The target is a domain of an NtrC family DNA-binding response regulator from Acidobacteriota. Its site centres on an acidic helix with an exposed leucine and extends over neighbouring loops and strands to a group of basic residues.

Target sequence: MNDRPEIRVFVVDDEKVIASTLTTILKHSGFAAVAFTNPLDALSAADEKTPDLLISDVVMPELSGIELAIQLKKKAPSCKVLLFSGQAATADLLASARKGGHDFSLLAKPIHPTDLLNAIRELKN

Starting antibody Fv: VH: EVTLKESGPALVKPTQTLTLTCTFSGFSLSPSRLYVGWIRQPPGKALEWLANIYYEDTKKYNPSLKNRLTISKDTSKNQVVLTMTNMDPVDTATYYCARVIASGFAVWGQGTMVTVSS VL: DIQMTQSPSSLSASVGDRVTITCLASEDFSDELAWYQQKPGKAPKLLIYAADELRSGVPSRFSGSGSGTDYTLTISSLQPEDFATYYCQQSDNYIWTFGGGTKVEIK

Predicted complex (target, then binder):
């Protein structure tokens, strides 16, 4: 009864330190966060139990964060998405995703904990 | 719930190529979302990962064996196929296929014993 | 490749005992560690993924912990059906390696 489900968050970044650091910040802030450095594993984990929130780097080996988000939302339309990028070309990738019907929120790297938490609070999708 | 079943020869001669087939059924998602791996276990020994096949035929292989392994998926036949070349008696093992979920092998076949001897 | 050193290789315990099994990774990775149970003549069964995520349907007496290089599987109160061999497994960079296993035997 008093065990309200925590918000489940997948944190996906092929850089181990970033994935683990963001996950620790989110756990400290009361989220049920799980780190993945392999975006394909995050996608299959979502097939087992869908997250409430995906936080993902855009440019990763094997599967981009944009494609990960698209595939995840096919199964779990209510899942919120927040993407991170340090790449200038990310705007072109986001524009391409918007033409496909996907309007994802983006934060620029480096990621400050306050900006992360504020961005999560303001997600509308 | 997906079920997986391995099939292939029980006996292989040294230098021959082993072909194993994993047949899957009962999967409710698109076949492109079924990730499959192969694992072997020599009698009385630890598990050893061989290969995985992921979304859009992304393939990953055990680096120590990658020159001997090929993995593929035929979604029209509900099959994942592993080939392993130049078999040797040390390759004698039970071979499993398993569904990859997250960073684990969540659903396993029963396994098939392959003996390599002259 | 990340190598997993699992300890102990075997242990004896009684029903009701708290059992702890450890895996040591050769270098830091992102907590992408799984634990399996295997009974003789059977395929392994996934218990835990991502170091501490209990798989659906696995009894709550099983728990995982650890980060960096040191990981632990704990059985809080050993049951008769828990006598088996346990394996850890990591999957960093899509390269999967297993520990050597820990056989849990009845005392």
């Amino acid at each position: 009864m008093n065990d309200r489900p925590e918000i489940r968050v997948f944190v996906v970044d092929d850089e181990k330190v970033i994935a683990s650091t963001l996950t620790t910040i989110l756990k400290h802030s009361g989220f049920a966060a799980v780190a993945f450095t392999n975006p394909l594993d995050a996608l299959s984990a979502a097939d087992e139990k869908t997250p409430d929130l995906l936080i993902s780097d855009v440019v990763m080996p094997e599967l981009s964060g944009i494609e990960l988000a698209i595939q995840l939302k096919k199964k779990a339309p209510s899942c919120k998405v927040l993407l991170f990028s340090g790449q200038a070309a990310t705007a072109d990738l986001l524009a391409s995703a918007r033409k496909g019907g996907h309007d994802f929120s983006l934060l620029a790297k480096p990621i400050h904990p306050t900006d992360l938490l504020n961005a999560i609070r303001e997600l509308k999708n | 719930e997906v079920t997986l079943k391995e099939s292939g020869p029980a006996l292989v001669k040294p230098t021959q190529t082993l072909t194993l087939t994993c047949t899957f059924s009962g999967f409710s998602l698109s076949p492109s979302r079924l990730y499959v791996g192969w694992i072997r276990q020599p009698p009385g020994k630890a598990l050893e990962w061989l290969a995985n096949i992921y979304y859009e035929d992304t393939k990953k292989y055990n680096p120590s064996l990658k020159n001997r392994l090929t993995i593929s998926k035929d979604t029209s036949k509900n099959q994942v196929v592993l080939t392993m070349t130049n078999m040797d008696p040390v390759d004698t093992a039970t071979y499993y296929c398993a569904r990859v979920i997250a960073s684990g092998f969540a659903v396993w076949g029963q396994g098939t014993m392959v003996t390599v001897s002259s | 490749d990340i190598q997993m050193t699992q300890s102990p290789s075997s242990l004896s315990a009684s029903v009701g005992d708290r059992v702890t099994i450890t895996c040591l990774a050769s270098e830091d990775f992102s907590d992408e560690l799984a634990w399996y149970q295997q009974k003789p003549g059977k395929a392994p069964k996934l218990l835990i993924y991502a170091a501490d995520e209990l798989r659906s349907g696995v009894p709550s007496r099983f728990s995982g912990s650890g980060s960096g290089t040191d990981y632990t599987l704990t059985i809080s109160s050993l049951q008769p059906e828990d006598f088996a061999t346990y394996y850890c497994q990591q999957s960093d960079n899509y390269i999967w390696t297993f520990g050597g296993g820990t056989k849990v035997e009845i005392k």

Numbering is sequential along each chain. Binder residues are marked VH or VL, and unmarked residues are the target's. VH mainly covers the helix from Leu40 to Glu48 and the loop around Glu62, while VL reaches Val34 to Asn38, Arg8, Lys16 and Lys27. All structures and outcomes here are computed predictions, plausible but untested by experiment.

The first design applies VH Y35R/S103G and VL Y94N to the starting antibody. VH Tyr35 rests against Leu40 and Ser44, VH Ser103 hydrogen-bonds to Asp41, and VL Tyr94 contacts Asn38, Leu40 and Glu62. The result ranks far worse. VH Arg35 forms a salt bridge with Asp41 and VH Gly103 bonds to it through the backbone, but VL Asn94 finds no stable partner. The new charge pair apparently cannot repay the lost aromatic packing.

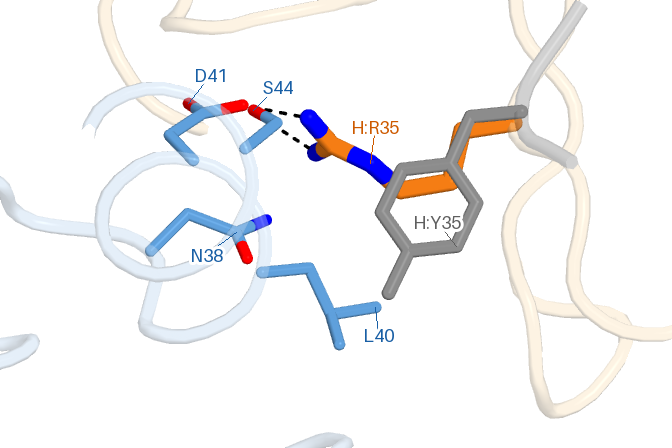
VH Y35R near Leu40, Asp41 and Ser44, with the old binder laid onto the new pose, the old side chain gray, the new one orange and target residues blue. Only one of the repeated predictions is pictured each time, with dashes for its possible hydrogen bonds; a bond that most other predictions lack is treated as absent in the text.

The next design carries VH R33Y/Y35R/Y54W. VH Arg33 touches Leu43 and pairs with Asp47, and both tyrosines lie against Leu40. It also ranks far worse. No reliable pose emerges, so contacts cannot explain the drop.

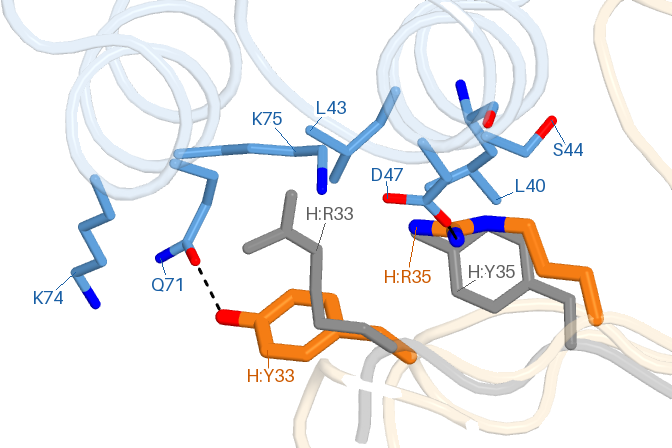
VH R33Y/Y35R with Leu40, Leu43, Ser44 and Asp47.

VH R33L and VL E32G/Y94N again replace that arginine and the VL tyrosine, along with VL Glu32, which lies against Phe36 and hydrogen-bonds to the side chain and backbone of Thr37. The ranking is far worse. VH Leu33 only grazes Leu43, and neither new VL residue holds a contact. Losing the bonds to Thr37 probably contributes.

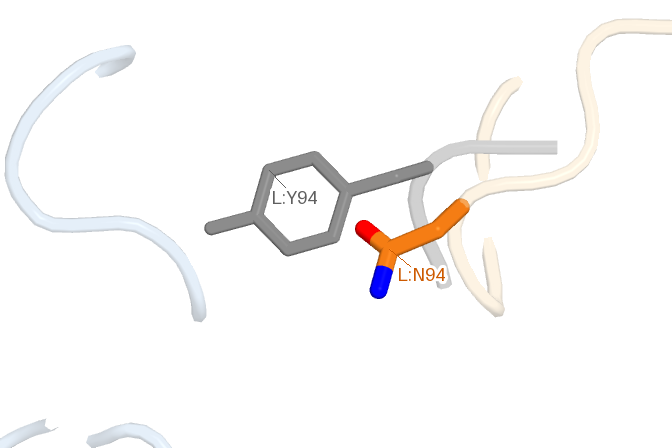
VL Y94N, with the old binder laid onto the new pose and no target residue near enough to draw.

VH Y54H/E56N/T58R alters CDR-H2, where VH Tyr54 and VH Thr58 touch Leu40 and VH Glu56 has no lasting contact. This ranks better and becomes the working design. All the new side chains meet Leu40, and VH Arg58 also contacts Glu62 and bonds to the Pro61 backbone. VH Tyr35 gains a hydrogen bond to Asp41, while VH Arg99 takes over Asp47 from VH Arg33. A more positive loop plausibly suits this acidic surface, though no single edit can be credited.

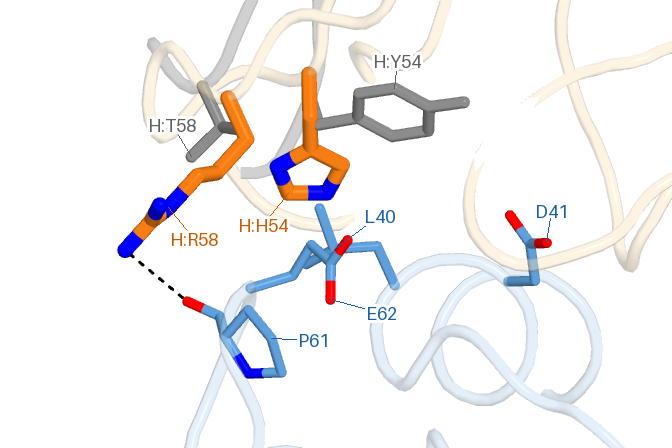
VH Y54H/T58R with Leu40, Asp41, Pro61 and Glu62.

On this background, VH Y35R/S103G and VL E32S replace side chains that hydrogen-bond to Asp41 and Thr37. The design ranks worse, and its pose shifts. VH Arg35 pairs with Asp41, but VL Ser32 merely brushes that residue and seems too short to hold Thr37.

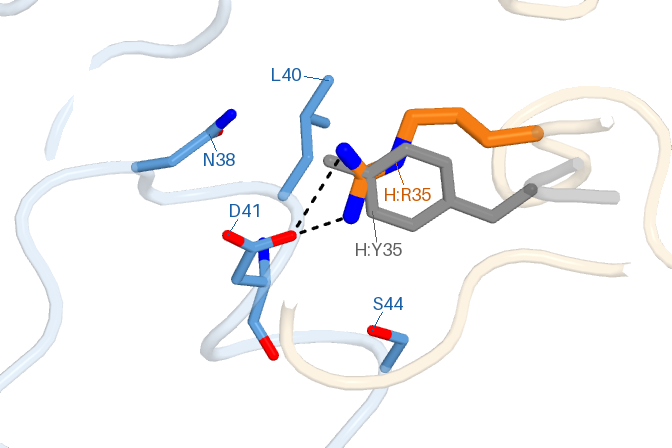
VH Y35R among Asn38, Leu40, Asp41 and Ser44.

VH R33K/V100I/S103G changes the now disengaged VH Arg33 and two CDR-H3 residues: VH Val100, which skims Asp41 and Ser44, and VH Ser103, which bonds to Asp41. The ranking is about the same, and the edits are not kept. The new residues make only marginal contact, suggesting that the serine's hydrogen bond is dispensable here.

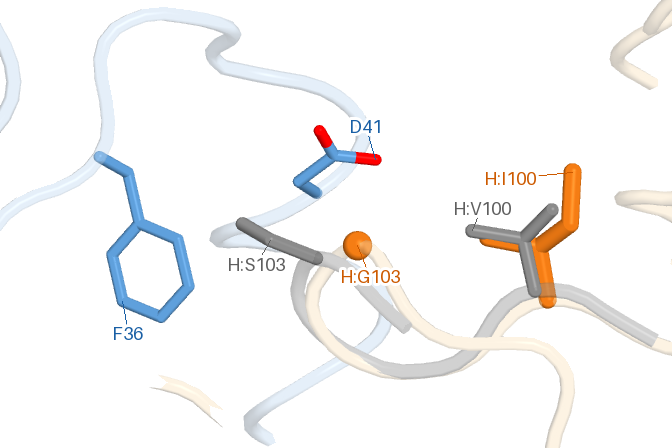
VH V100I/S103G beside Phe36 and Asp41.

In VL A50F/R55N/N93D, the outgoing alanine lightly touches Val34, the arginine pairs with Glu48, and the asparagine bonds to Thr37 through its own backbone. This design ranks far worse and has no dependable pose. A more negative binder may suit the acidic site poorly, but there are no contacts to confirm this.

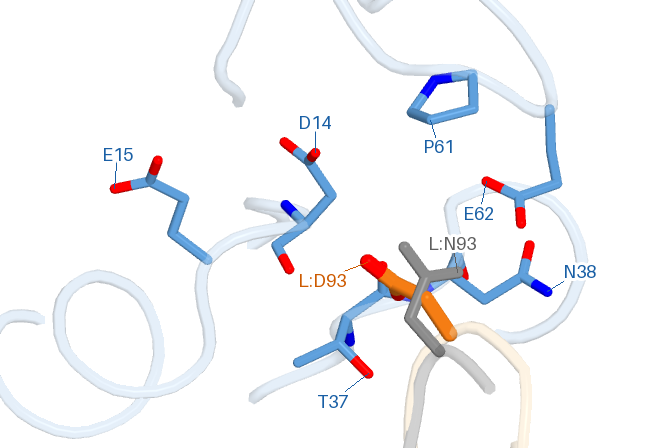
VL N93D laid onto the earlier design's pose, near Asp14, Glu15, Thr37 and Glu62.

VH V100Q with VL E32R/W96N reverses the charge facing Thr37 and replaces two hydrophobic residues at the fringe of Asp41. A far worse ranking follows, again without a trustworthy pose. VL Glu32 sits near the like-charged Asp41, yet removing that repulsion evidently does not compensate for the other changes.

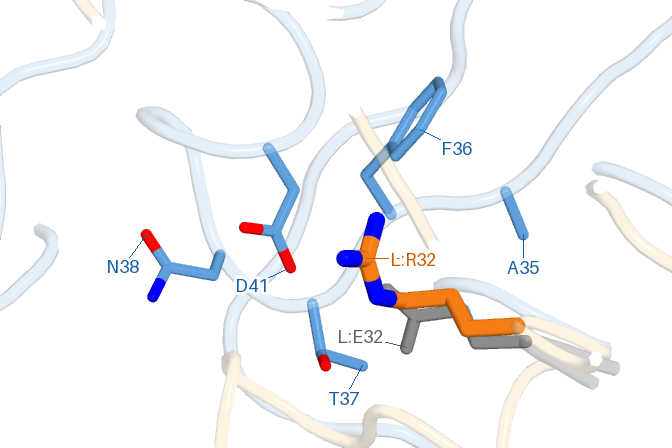
VL E32R laid onto the earlier design's pose, near Phe36, Thr37 and Asp41.

VH N56Y/K60N and VL R55H replace, respectively, a contact with Leu40 and salt bridges to Glu62 and Glu48. The design ranks roughly level, so the working design stays. VH Tyr56 reaches Leu63 and hydrogen-bonds to Gln71, VL His55 bonds to Glu48, and VH Asn60 scarcely meets Glu62. These contacts, with a restored pairing of VH Arg33 and Asp47, may offset the lost bridges.

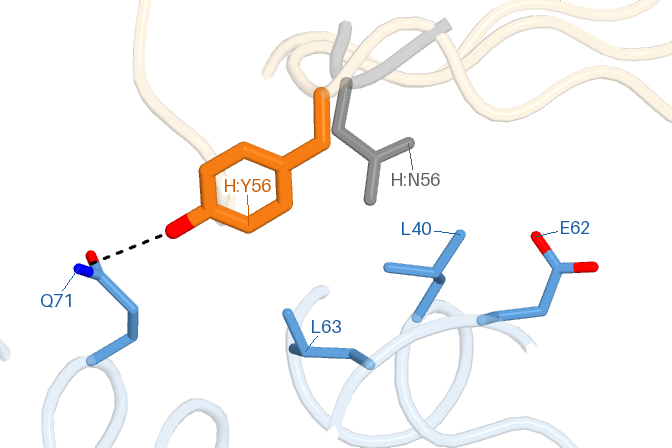
VH N56Y with Leu40, Glu62, Leu63 and Gln71.

Another design combines VH R58K with VL D92L/Y94N. VH Arg58 contacts Leu40, Pro61 and Glu62. In CDR-L3, VL Asp92 only grazes Lys16 and Thr37, and VL Tyr94 no longer has a stable contact. The combination ranks better and is carried forward as the working design. VH Lys58 keeps Leu40 and Glu62, VL Leu92 lies against Lys16, and VL Asn94 hydrogen-bonds to Asn38 and Glu62. Leucine may suit the aliphatic stem of Lys16. The asparagine found no partner in earlier designs, so its value probably depends on its surroundings.

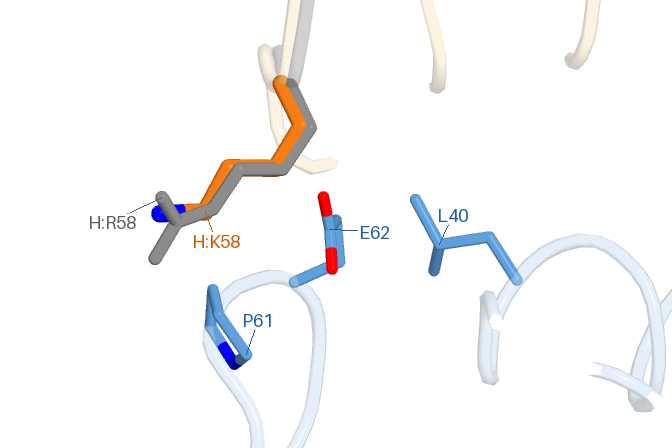
VH R58K beside Leu40, Pro61 and Glu62.

VH Y35R/V100I and VL F29I replace the tyrosine on Leu40 and Asp41, the valine skimming Asp41 and Ser44, and a phenylalanine at the edge of Lys16. The design ranks far worse. Its pose is too uncertain to interpret, although VH Y35R recurs from earlier setbacks.

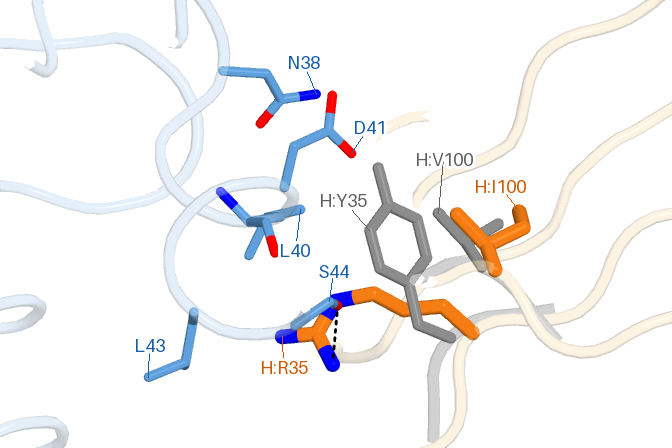
VH Y35R/V100I with Leu40, Asp41 and Ser44.

VH R33K/Y35R/K60Y exchanges the same tyrosine together with salt-bridge partners of Asp47 and Glu62. It ranks worse. VH Arg35 engages Leu40, Asp41 and Ser44, but VH Lys33 moves to Leu43 and Gln71, and VH Tyr60 hardly reaches Glu62. VH His54 and VH Lys58 both leave Leu40, so the added polar bonds may come at the expense of packing.

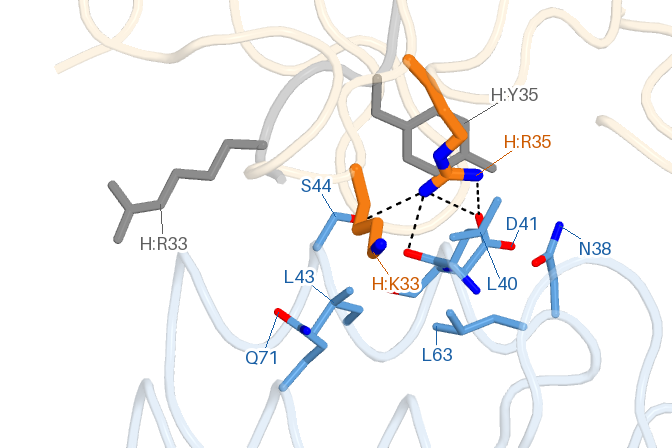
VH R33K/Y35R with Leu40, Asp41, Leu43, Ser44 and Gln71.

With VH R33K/K60S and VL N94Y, those two charged residues change alongside the asparagine bonded to Asn38 and Glu62. The outcome is a worse ranking. VH Lys33 preserves the bridge to Asp47, but VH Ser60 loses contact, and VL Tyr94 rests on Asn38 and Glu62 without hydrogen bonds. The loss of polar partners for Glu62 is a likely cause.

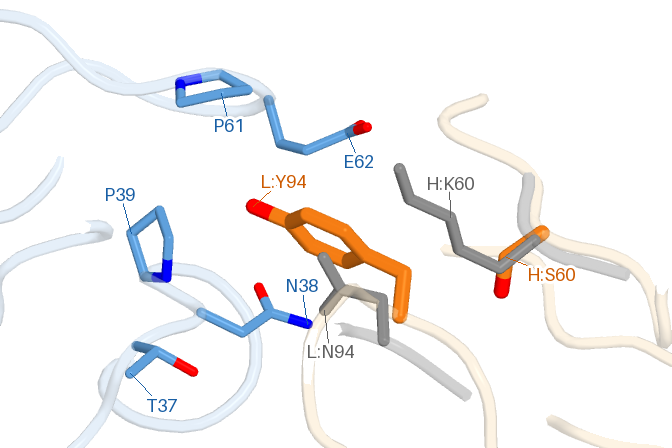
VL N94Y and VH K60S near Asn38, Pro61 and Glu62.

VL S30G/E32N/E53Q edits a serine loosely touching the Lys16 region, the glutamate on Phe36 and Thr37, and VL Glu53 in CDR-L2, which pairs with Arg8 and contacts Val34. This ranks far worse. VL Asn32 still bonds to the Thr37 side chain but loses its backbone and Phe36, while VL Gln53 offers Arg8 only a neutral hydrogen bond. Both reach and charge appear to matter here.

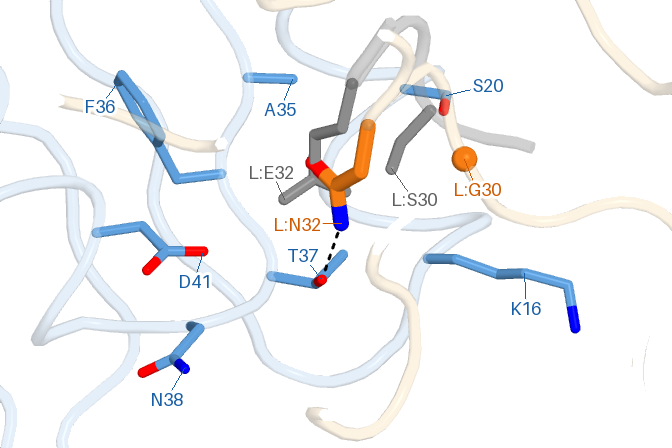
VL S30G/E32N with Lys16, Ser20, Phe36 and Thr37.

In VL F29Y/S56T/L92I, the original phenylalanine skims Lys16, the leucine lies against it, and the serine's backbone bonds to Glu48. The design ranks worse. VL Thr56 retains the backbone bond and VL Tyr29 stays peripheral, but VL Ile92 makes only faint contact with Lys16, perhaps because branching nearer the backbone fits less well.

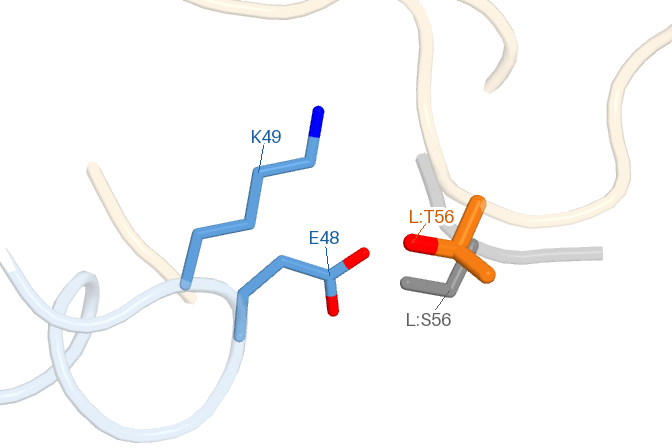
VL S56T beside Glu48 and Lys49.

VH Y35R with VL S30G/E53Q replaces the tyrosine on Leu40 and Asp41, the serine near Lys16 and the glutamate paired with Arg8. It ranks far worse. VH Arg35 bridges to Asp41, but the Arg8 bridge becomes a hydrogen bond, VH Lys58 leaves Leu40, and VH Asn56 loses its bond to the Glu62 backbone. Losses on both chains probably add up.

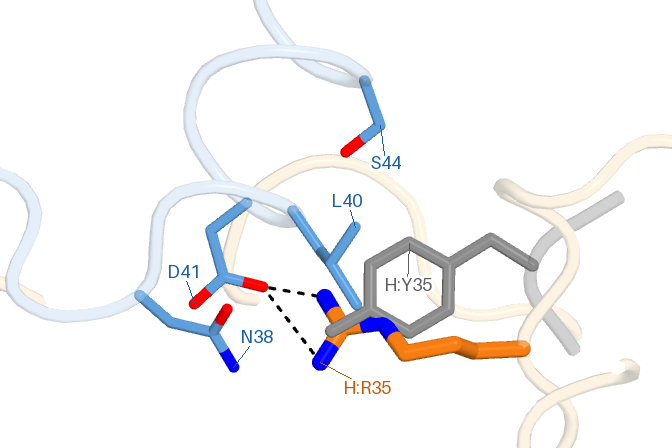
VH Y35R with Asn38, Leu40, Asp41 and Ser44.

The best design overall therefore carries VH Y54H/E56N/T58K and VL D92L/Y94N. It ranks better than the start, and its interface is predicted with confidence.

Final sequence: VH: EVTLKESGPALVKPTQTLTLTCTFSGFSLSPSRLYVGWIRQPPGKALEWLANIHYNDKKKYNPSLKNRLTISKDTSKNQVVLTMTNMDPVDTATYYCARVIASGFAVWGQGTMVTVSS VL: DIQMTQSPSSLSASVGDRVTITCLASEDFSDELAWYQQKPGKAPKLLIYAADELRSGVPSRFSGSGSGTDYTLTISSLQPEDFATYYCQQSLNNIWTFGGGTKVEIK

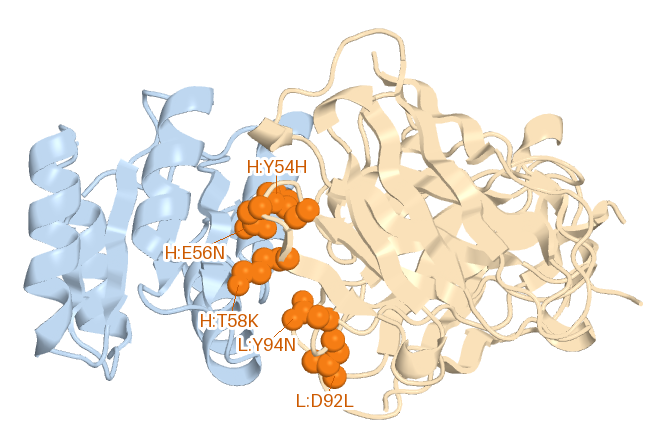
The whole final complex, with the target pale blue, the binder pale orange and side chains that differ from the start as orange spheres.

The predictions favor a binder that surrounds Leu40 and matches the charges around it, although every design changes several residues and individual preferences remain inferences. At the centre, they favor tyrosine at VH 35, which both covers Leu40 and bonds to Asp41, supported by VH His54 and a long basic side chain at VH 58. Glu62 is best served by polar partners, here VH Asn56, VH Lys60 and VL Asn94. VH Arg33 and VH Arg99 meet Asp47, and VL Arg55 meets Glu48. Across the rest of the site, the preferred residues are glutamate at VL 32 for Phe36 and Thr37, acids at VL 52 and VL 53 for Lys27 and Arg8, and leucine at VL 92 against Lys16.

The predictions disfavor arginine at VH 35: every design containing it ranks worse or far worse, even when it forms a salt bridge with Asp41. Every design replacing VL Glu32 also falls, despite that residue's like-charged neighbour, as do both that neutralize VL Glu53. On this target, a new charge pair appears worthwhile only when the packing and hydrogen bonds around it survive.